A minibinder for a putative pyridoxamine 5'-phosphate oxidase domain

An exposed phenylalanine, its ring standing out from a strand, was the landmark of the site we studied. It belonged to our target, the pyridoxamine 5'-phosphate oxidase putative domain-containing protein from a Chloroflexota bacterium. Every structure and outcome here came from a computed view of the interface, and none from a laboratory measurement.

The target sequence was: MPMILPDEVKDRVNGALDEGFPLVLMAVSADAQPVVSFRGSAQTYGDDALAVWVRGEPSSTLEAITQNPSVAMTYTNMPARKFFIFRGQAAVTTDQQQRDAIWEGQHDLEKSRDMERQGTAVIIRLDSVQGSGVNMTRD

Our starting minibinder, 73 residues long, was: SELEEVFKELFEEAGDDDDLIWLLEEAREVPPEDSEEDILLARAIFIANKVKQEVFKENPGADYNEALRKALQ

The predicted pose of the binder on its target:
């Protein structure tokens, strides 16, 4: 089957910051160390990708992604007993329409931290989604 | 395997915390893809969620990523 995120998974990702459960992003550094962060900007991008808006420089996350695009994101909601691992390939986009969509798709709290849109848009094309009743792999 | 040893270590660290135990059980059920990356991911999942529990107890307004950076050092 094609990679098409179920509506429940999309809703969990897009509502995560409101719930108080921001997703976690793990990338791998050139020294084979985990680069781990909470990403309140995490959102779905179409049916088969996630996106994040990365603020600040220097960024360990951007350095890691640049040399190794393989990343994982996790959604964890302990009260609801919901857990998903998203694995995919991350890429920076400089396309203005994509940047604008990703910036606009953020929670208002995240927007307030970068009203001048100076951050970096990252799209994560998903290879797999696994967890609470979901097991999908891209063909 | 090395990944199984990592989960054993993390379960011991979780102790009797039902939330962390549930999380580790869920993470362990995900099929492994790459032993090196899966080890890093298991540790990242655990430490990020333990930090979030700890930060929530101390101050709901705290910067989660600052706390996470300190925990990873």
């Amino acid at each position: 089957m094609p990679m098409i995120l179920p509506d429940e998974v999309k809703d969990r990702v897009n509502g995560a910051l409101d719930e108080g459960f921001p997703l976690v992003l793990m990338a791998v550094s050139a020294d084979a160390q985990p680069v781990v962060s909470f990403r309140g900007s995490a959102q779905t991008y179409g049916d088969d990708a996630l996106a994040v808006w990365v603020r600040g420089e220097p960024s360990s996350t951007l350095e890691a992604i640049t040399q190794n695009p393989s990343v994982a994101m996790t959604y964890t909601n302990m009260p609801a007993r919901k857990f998903f691992i998203f694995r995919g390939q991350a890429a920076v986009t400089t396309d203005q329409q994509q940047r604008d969509a990703i910036w606009e798709g953020q929670h208002d709290l995240e927007k307030s931290r970068d009203m001048e849109r100076q951050g970096t848009a990252v799209i994560i094309r998903l290879d797999s989604v696994q967890g609470s009743g979901v097991n999908m792999t891209r063909d | 395997s090395e990944l199984e040893e990592v989960f054993k270590e993390l379960f011991e660290e979780a102790g009797d915390d039902d939330d962390l135990i549930w999380l580790l059980e869920e993470a362990r059920e995900v099929p492994p893809e790459d032993s090196e990356e899966d080890i890093l991911l298991a540790r990242a999942i655990f430490i990020a969620n333990k930090v979030k529990q700890e930060v929530f107890k101390e101050n709901p307004g705290a910067d989660y990523n600052e706390a996470l950076r300190k925990a990873l050092q």

That phenylalanine was target Phe83, and the binder's second helix covered it along with nearby Met78. The third helix lay across target Met26, Val36 and Ile85, while the fourth met target Val36, Ser37 and Phe38. Binder carboxylates paired with target Arg81 and Arg87. Each trial placed several mutations in the current lead, meaning the best binder up to that point.

In the first trial, our calculations indicated that p.Ala27Ile, p.Asn59Asp and p.Leu68Ile disfavored complex formation. Ile27, in the second helix, only grazed target Phe83, where alanine had rested. Ile68, in the fourth, kept target Val36 and Phe38 but lost Ser37, and loop position 59 stayed out of contact. Isoleucine branches close to the backbone and may have fitted these helical sites poorly. The starting design remained the current lead.

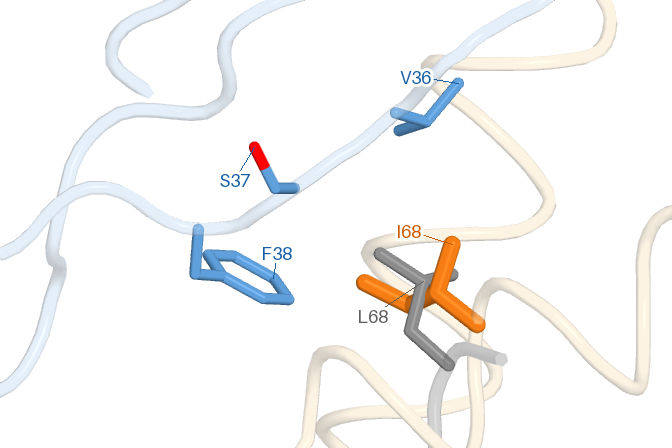
Binder p.Leu68Ile beside target Val36, Ser37 and Phe38, with the old side chain gray, the new one orange and target residues blue. Only one of the repeated predictions is pictured each time, with dashes for its possible hydrogen bonds; the description keeps to bonds found in a majority of the models.

When placed in the current lead, p.Glu26Gln, p.Gly61Tyr and p.Arg69Gln shifted predicted binding favorably. Gln69, in the fourth helix, hydrogen-bonded to the backbone of target Val36, whereas arginine had found no lasting partner. Gln26 still leaned on target Phe83, now without a charge, and loop residue Tyr61 made no stable contact. Binder Lys52 also gained a hydrogen bond to the target Gly20 backbone. The new bonds may have helped, though no mutation was tested alone. All three were carried forward.

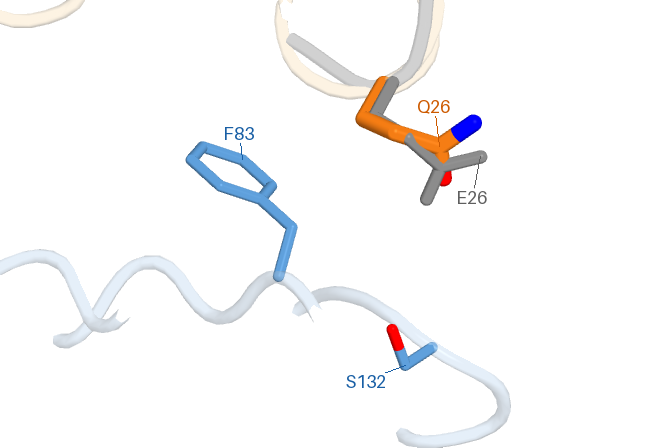
Binder p.Glu26Gln with target Phe83 and Ser132.

The binder with p.Trp22Tyr, p.Val30Ser, p.Leu40Ile and p.Tyr64Lys was a far weaker predicted hit than the current lead. It could not be placed reliably, so its contacts were unknown. Trp22 had spanned target Met78, Arg81, Lys82 and Phe83, while Val30, Leu40 and Tyr64 had covered target Ile85, Met26 and Phe38, respectively. Disturbing so much nonpolar packing was a plausible cause.

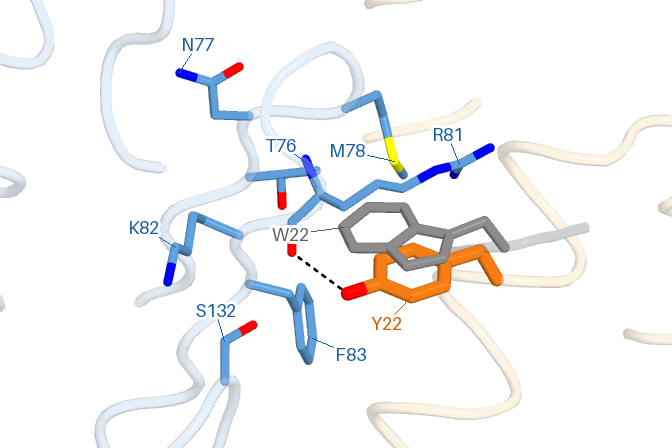
Binder p.Trp22Tyr with target Met78, Arg81, Lys82 and Phe83.

Edited by p.Gln26Lys, p.Leu41Phe, p.Gln69Arg and p.Leu72Ile, the binder was expected to bind much less strongly. In the third helix, Phe41 reached target Val28 but gave up leucine's contact with Ile85. Arg69 lost the bond to the target backbone, while Lys26 and Ile72 kept their partners. The rigid ring may have displaced its helix, since binder Leu40 and Ala48 lost contacts too.

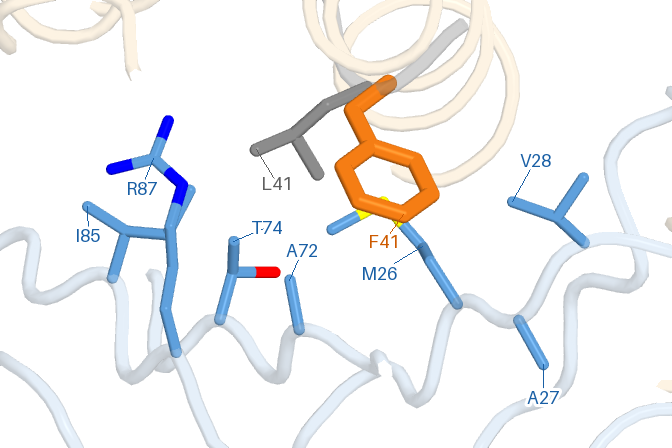
Binder p.Leu41Phe among target Met26, Val28, Ala72 and Ile85.

Next the binder was modified through p.Ala27Val, p.Glu37Lys and p.Gln69Met, and its computed affinity held about steady. Val27 stayed against target Phe83. Lys37, in the third helix, lay against target Met26 and hydrogen-bonded to Ser70, both of which glutamate had only brushed. Met69 could not keep glutamine's backbone bond. Gains and losses may have cancelled, and the mutations were not kept.

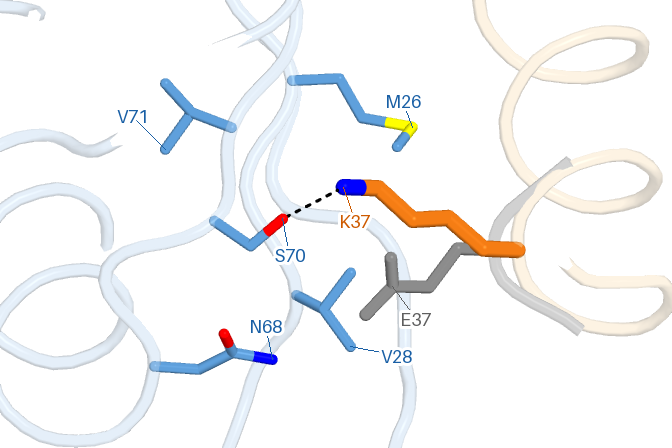
Binder p.Glu37Lys near target Met26, Val28 and Ser70.

Our calculations indicated that p.Asp18Glu, p.Leu40Met, p.Lys52Ala and p.Ala62Gly favored complex formation. Met40, in the third helix, retained target Met26, Val28 and Pro34 and added Ala32, suggesting that a flexible, unbranched chain suited this nonpolar patch. Ala52 kept target Phe38 while giving up Gly20 and Phe21. Position 18 still only skimmed target Arg81, and loop position 62 had no partner. The credit belonged to the set, and all four entered the current lead.

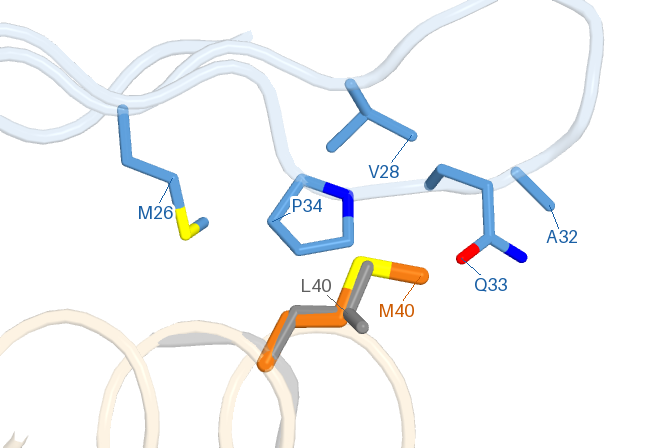
Binder p.Leu40Met with target Met26, Val28, Ala32 and Pro34.

Introduced into that design, p.Glu37Ser, p.Asp38Tyr, p.Ala44Asn and p.Ile45Val shifted modelled binding sharply for the worse. All lay in the third helix. Ser37 lost the hydrogen bond that glutamate by then made to target Ser70, and Tyr38 lost the salt bridge to Arg87. The shorter Val45 traded target Thr74 and Ile85 for Met26, while Asn44 pressed a polar amide against nonpolar target Met26, Pro34 and Val36. Any of these could have contributed.

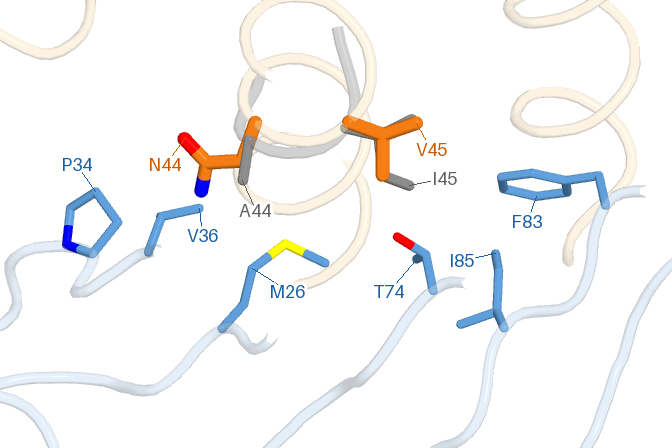
Binder p.Ile45Val and p.Ala44Asn with target Met26, Val36, Thr74, Phe83 and Ile85.

With p.Pro31Ile, p.Pro32Lys and p.Asn49Phe, the binder was predicted to be a comparable hit. Loop residue Ile31 found target Ile85, and its neighbor Lys32 stayed free. Phe49 met target Thr76 and Met78 just as asparagine had, so the third helix apparently had room for a ring there. Binder Glu37 lost its bond to target Ser70, and the current lead was unchanged.

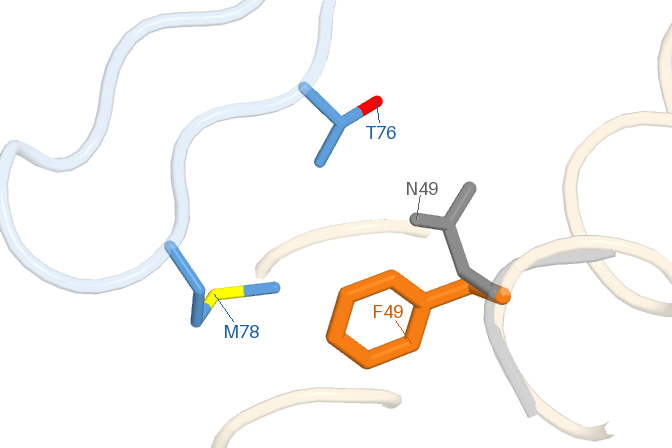
Binder p.Asn49Phe beside target Thr76 and Met78.

Once edited by p.Gln26Asn, p.Ala48Leu and p.Asn49Gly, the binder was predicted to bind far less strongly, and no dependable arrangement emerged. Ala48 had sat against target Val24 and Phe38, where leucine may have been too large. Glycine removed the side chain that met target Thr76 and Met78 and could have loosened the third helix, while Asn26 offered less reach toward target Phe83.

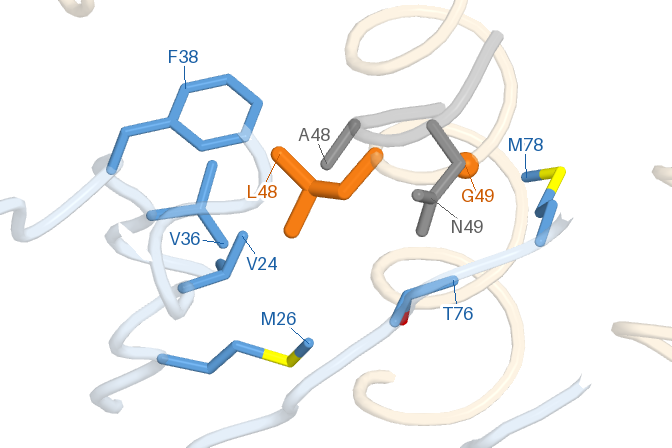
Binder p.Ala48Leu and p.Asn49Gly with target Val24, Phe38, Thr76 and Met78.

The next trial brought p.Glu18Leu, p.Met40Gly and p.Ala48Gly, and computed affinity fell steeply. The complex was too uncertain to read. Glu18 had been peripheral, but the glycines removed side chains that had covered target Met26, Val28, Val24 and Phe38. Since glycine also favors unfolding of helices, both packing and shape may have suffered.

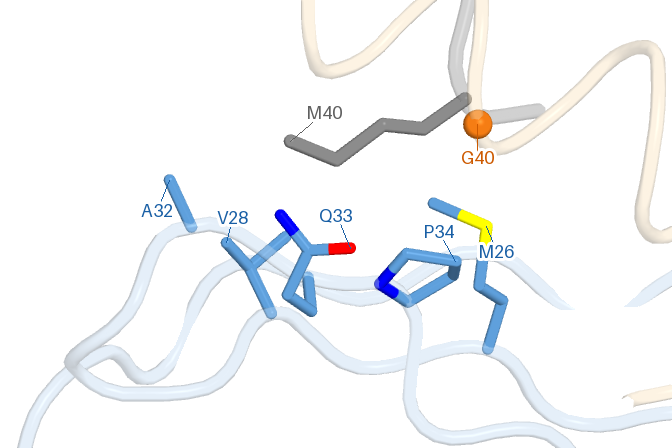
Binder p.Met40Gly with target Met26, Val28, Ala32 and Pro34.

Our calculations indicated that p.Glu33Pro, p.Ala44Phe, p.Asn49Ser and p.Asn65Leu strongly disfavored complex formation, leaving no trustworthy placement. Ala44 had fitted against target Met26 and Val36, perhaps too closely to admit a ring. Leucine lacked the amide with which Asn65 could bond to the target Phe38 backbone, and Ser49 offered less surface to target Met78. Loop residue Glu33 had made only marginal contact.

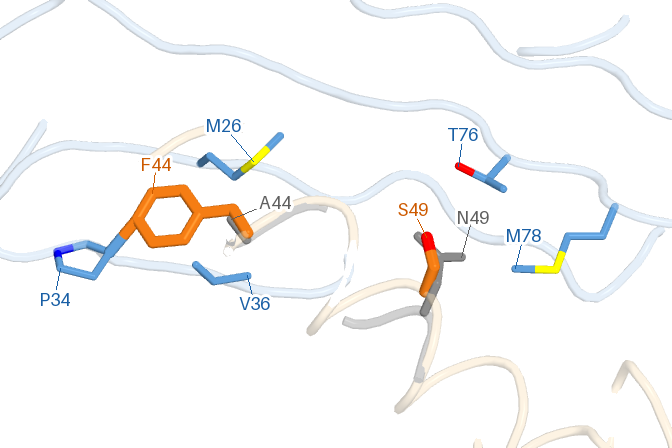
Binder p.Ala44Phe and p.Asn49Ser with target Met26, Val36, Thr76 and Met78.

Placed in the current lead, p.Val30Leu, p.Tyr64Trp and p.Leu68Ile shifted predicted binding very unfavorably. Leu30, in the loop, added target Phe83, and Trp64, in the fourth helix, added Pro22. Yet Ile68 again lost target Ser37, and binder Ala27, Glu37 and Asn49 lost their links to target Phe83, Ser70 and Met78, respectively. The larger side chains may have gained local contacts at the expense of the overall fit.

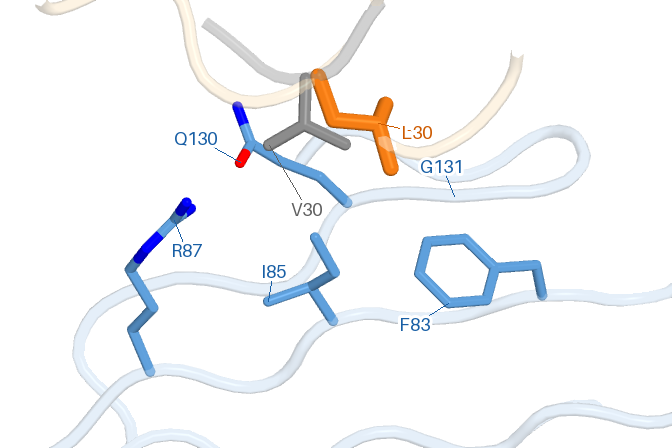
Binder p.Val30Leu near target Phe83, Ile85 and Gln130.

The binder carrying p.Leu20Asp, p.Val30Pro, p.Gln69Glu and p.Leu72Gln was a much weaker modelled hit. Pro30 left target Ile85 and Gln130. Target Val36 lost its hydrogen bond from binder position 69, where glutamate had no side-chain donor, and was only grazed by Gln72. Asp20 lost a faint contact with target Met78. Replacing leucines with polar residues might also have unsettled the binder's fold.

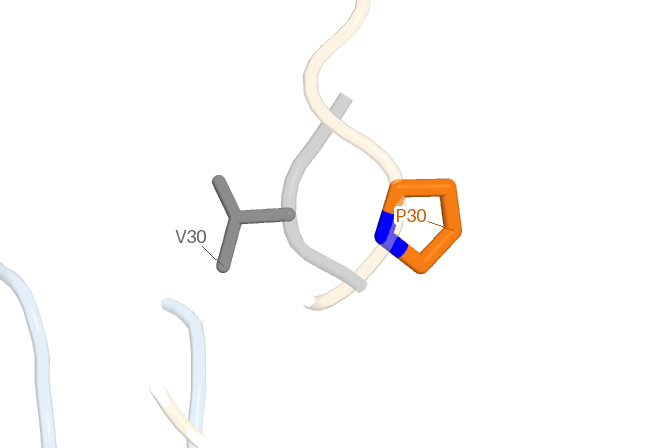
Binder p.Val30Pro, with the old binder laid onto the new pose and no target residue near enough to draw.

After p.Glu18Asp, p.Trp22Phe, p.Asp38Leu and p.Asn49Gln, the binder was expected to bind far less strongly. Phe22 kept target Met78 and Arg81 but lacked tryptophan's reach to Lys82 and Phe83. Leu38 forfeited the salt bridge to target Arg87, Gln49 lost target Thr76, and Asp18 remained peripheral. The smaller ring and the missing charge were both reasonable suspects.

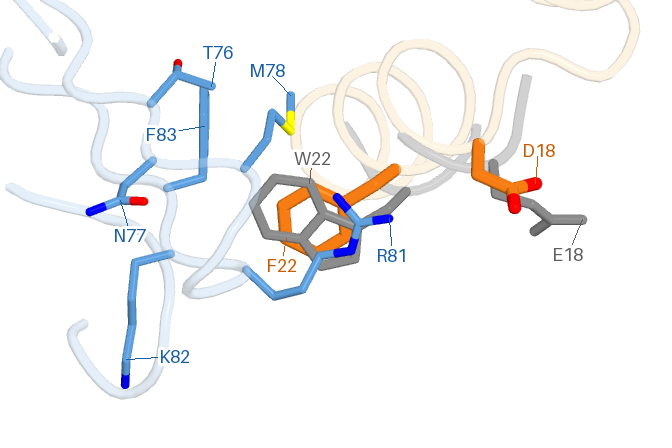
Binder p.Trp22Phe and p.Glu18Asp with target Met78, Arg81, Lys82 and Phe83.

The binder was then modified through p.Glu18Asp, p.Trp22Glu, p.Glu37Tyr and p.Ala44Ser, and its predicted affinity dropped sharply. With no credible complex, we had only the old contacts to go on. Glu22 put a charge where a broad ring had covered target Met78 and Phe83, probably a costly exchange. Tyr37 added bulk at the position facing target Ser70, and Ser44 added polarity at the one facing Met26 and Val36.

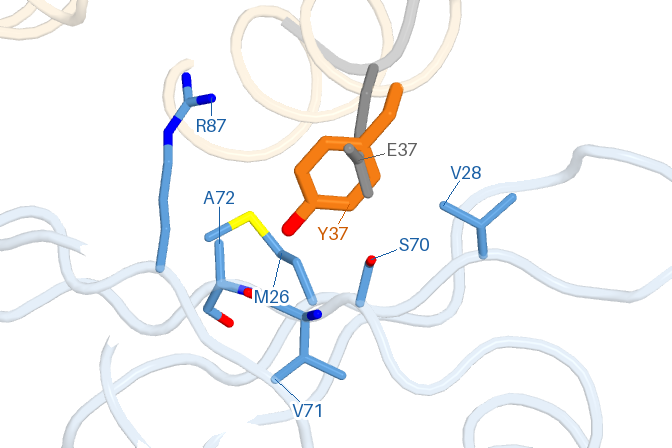
Binder p.Glu37Tyr with target Met26, Val28, Ser70 and Arg87.

Our calculations indicated that p.Ala27Thr, p.Ala52Phe and p.Leu72Ile were roughly neutral toward complex formation. Phe52, in the third helix, extended beyond target Phe38 to Phe21 and Pro22, and Ile72 kept target Val36. Thr27 eased away from target Phe83, however, and the bond to target Ser70 disappeared, perhaps offsetting the added aromatic contact. The current lead stayed.

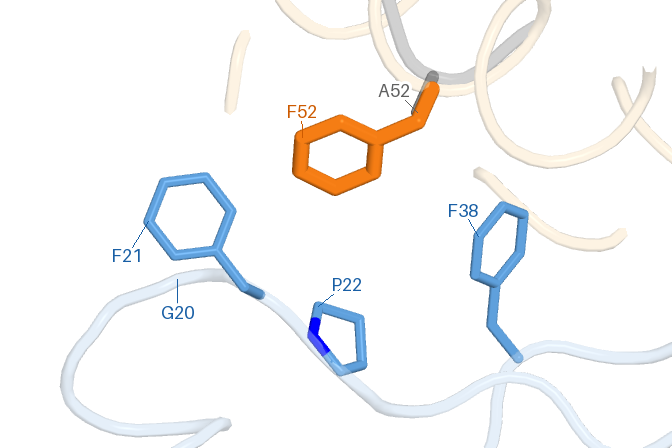
Binder p.Ala52Phe beside target Gly20, Phe21, Pro22 and Phe38.

Together, p.Asp19Leu, p.Glu37Ser, p.Leu41Val and p.Gln53Met produced a large unfavorable shift in computed binding, and the binder's position was unresolved. Leu19, in the second helix, could not replace aspartate's salt bridge to target Arg81. Val41 may have been too short for target Met26, Ala72 and Ile85, as may Ser37 for target Ser70. Gln53 had scarcely met the target.

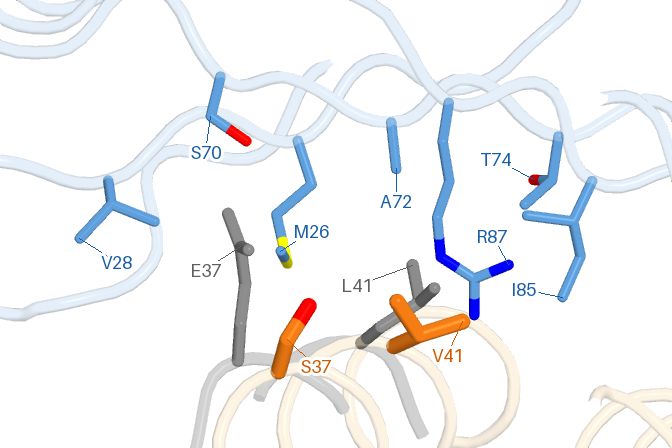
Binder p.Leu41Val and p.Glu37Ser, laid onto the earlier design's pose, with target Met26, Ser70, Ala72 and Ile85.

The binder with p.Ala27Trp, p.Glu37Met, p.Gln53Met and p.Asn65Leu was a far weaker predicted hit. Trp27 added target Ile85, Met37 exchanged a hydrogen bond for packing around target Ser70, and Met53 settled on target Met78. Leu65 left target Phe38 for Leu17, Pro22 and Gly40. Binder Tyr64 and Leu68 also lost target Phe38 and Val36, respectively, suggesting that the fourth helix had slipped.

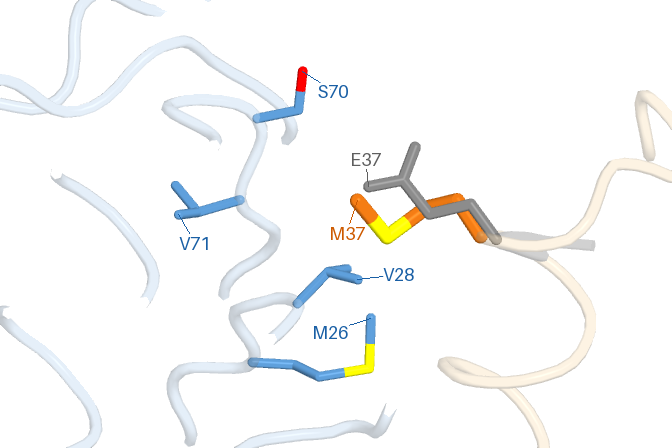
Binder p.Glu37Met with target Met26, Val28, Ser70 and Val71.

Edited by p.Leu20His, p.Asn65Lys and p.Leu72Met, the binder was expected to bind much less strongly. His20 remained at the fringe of target Met78, and Met72 added target Pro34. Lys65 lost both the packing and the backbone hydrogen bond at target Phe38. That loss offered a plausible explanation, although contacts with target Phe83, Ser70 and Met26 also changed.

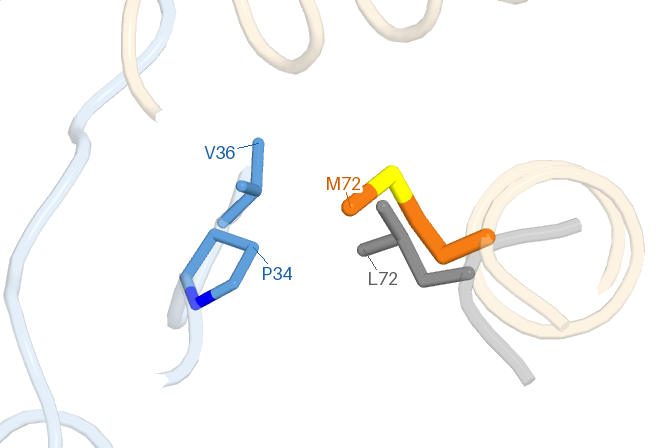
Binder p.Leu72Met beside target Pro34 and Val36.

The best design overall was therefore the one from the sixth trial, carrying p.Asp18Glu, p.Glu26Gln, p.Leu40Met, p.Lys52Ala, p.Gly61Tyr, p.Ala62Gly and p.Arg69Gln. Its interface was confidently modelled, and it was predicted to bind better than the start.

Its sequence was: SELEEVFKELFEEAGDDEDLIWLLEQAREVPPEDSEEDIMLARAIFIANKVAQEVFKENPYGDYNEALQKALQ

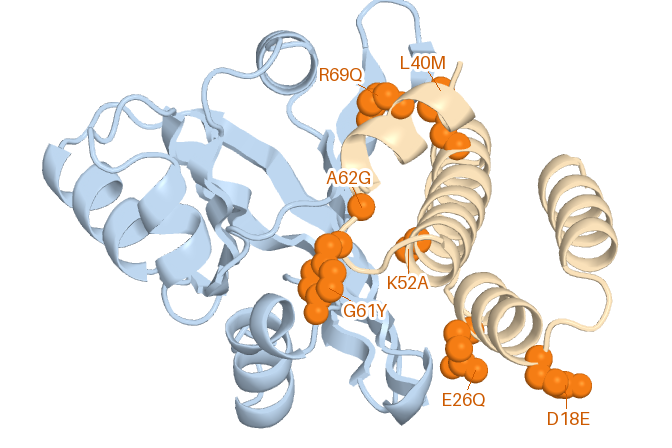
The whole final complex, with the target pale blue, the binder pale orange and side chains that differ from the start as orange spheres.

What, then, did this target want? Because mutations came in groups, each preference was an inference. The predictions favored a closely fitted nonpolar face on the binder's third helix: flexible Met40 and aliphatic Leu41 and Ile45 over the target surface around Met26 and Ile85, with small Ala44 and Ala48 against target Val36 and Phe38. On one flank they favored the binder's broad Trp22 ring, with Leu23, a compact residue at 27 and Val30, across target Met78, Phe83 and Ile85. On the other, binder Tyr64, Leu68 and Leu72 covered target Val36 and Phe38.

Around that core, the predictions favored binder carboxylates Asp19 and Asp38 facing target Arg81 and Arg87, and amides Asn65 and Gln69 facing the target backbone, though Gln69 was replaceable in one combination. Binder positions 49 and 52 accepted phenylalanine without net gain. The changes to avoid were those found in disfavored designs: glycine in the third helix, bulk or polarity at its two close-fitting alanines, a smaller residue at 22, and loss of the salt bridges or Asn65. Extra contacts brought no predicted benefit when the rest of the interface lost its fit.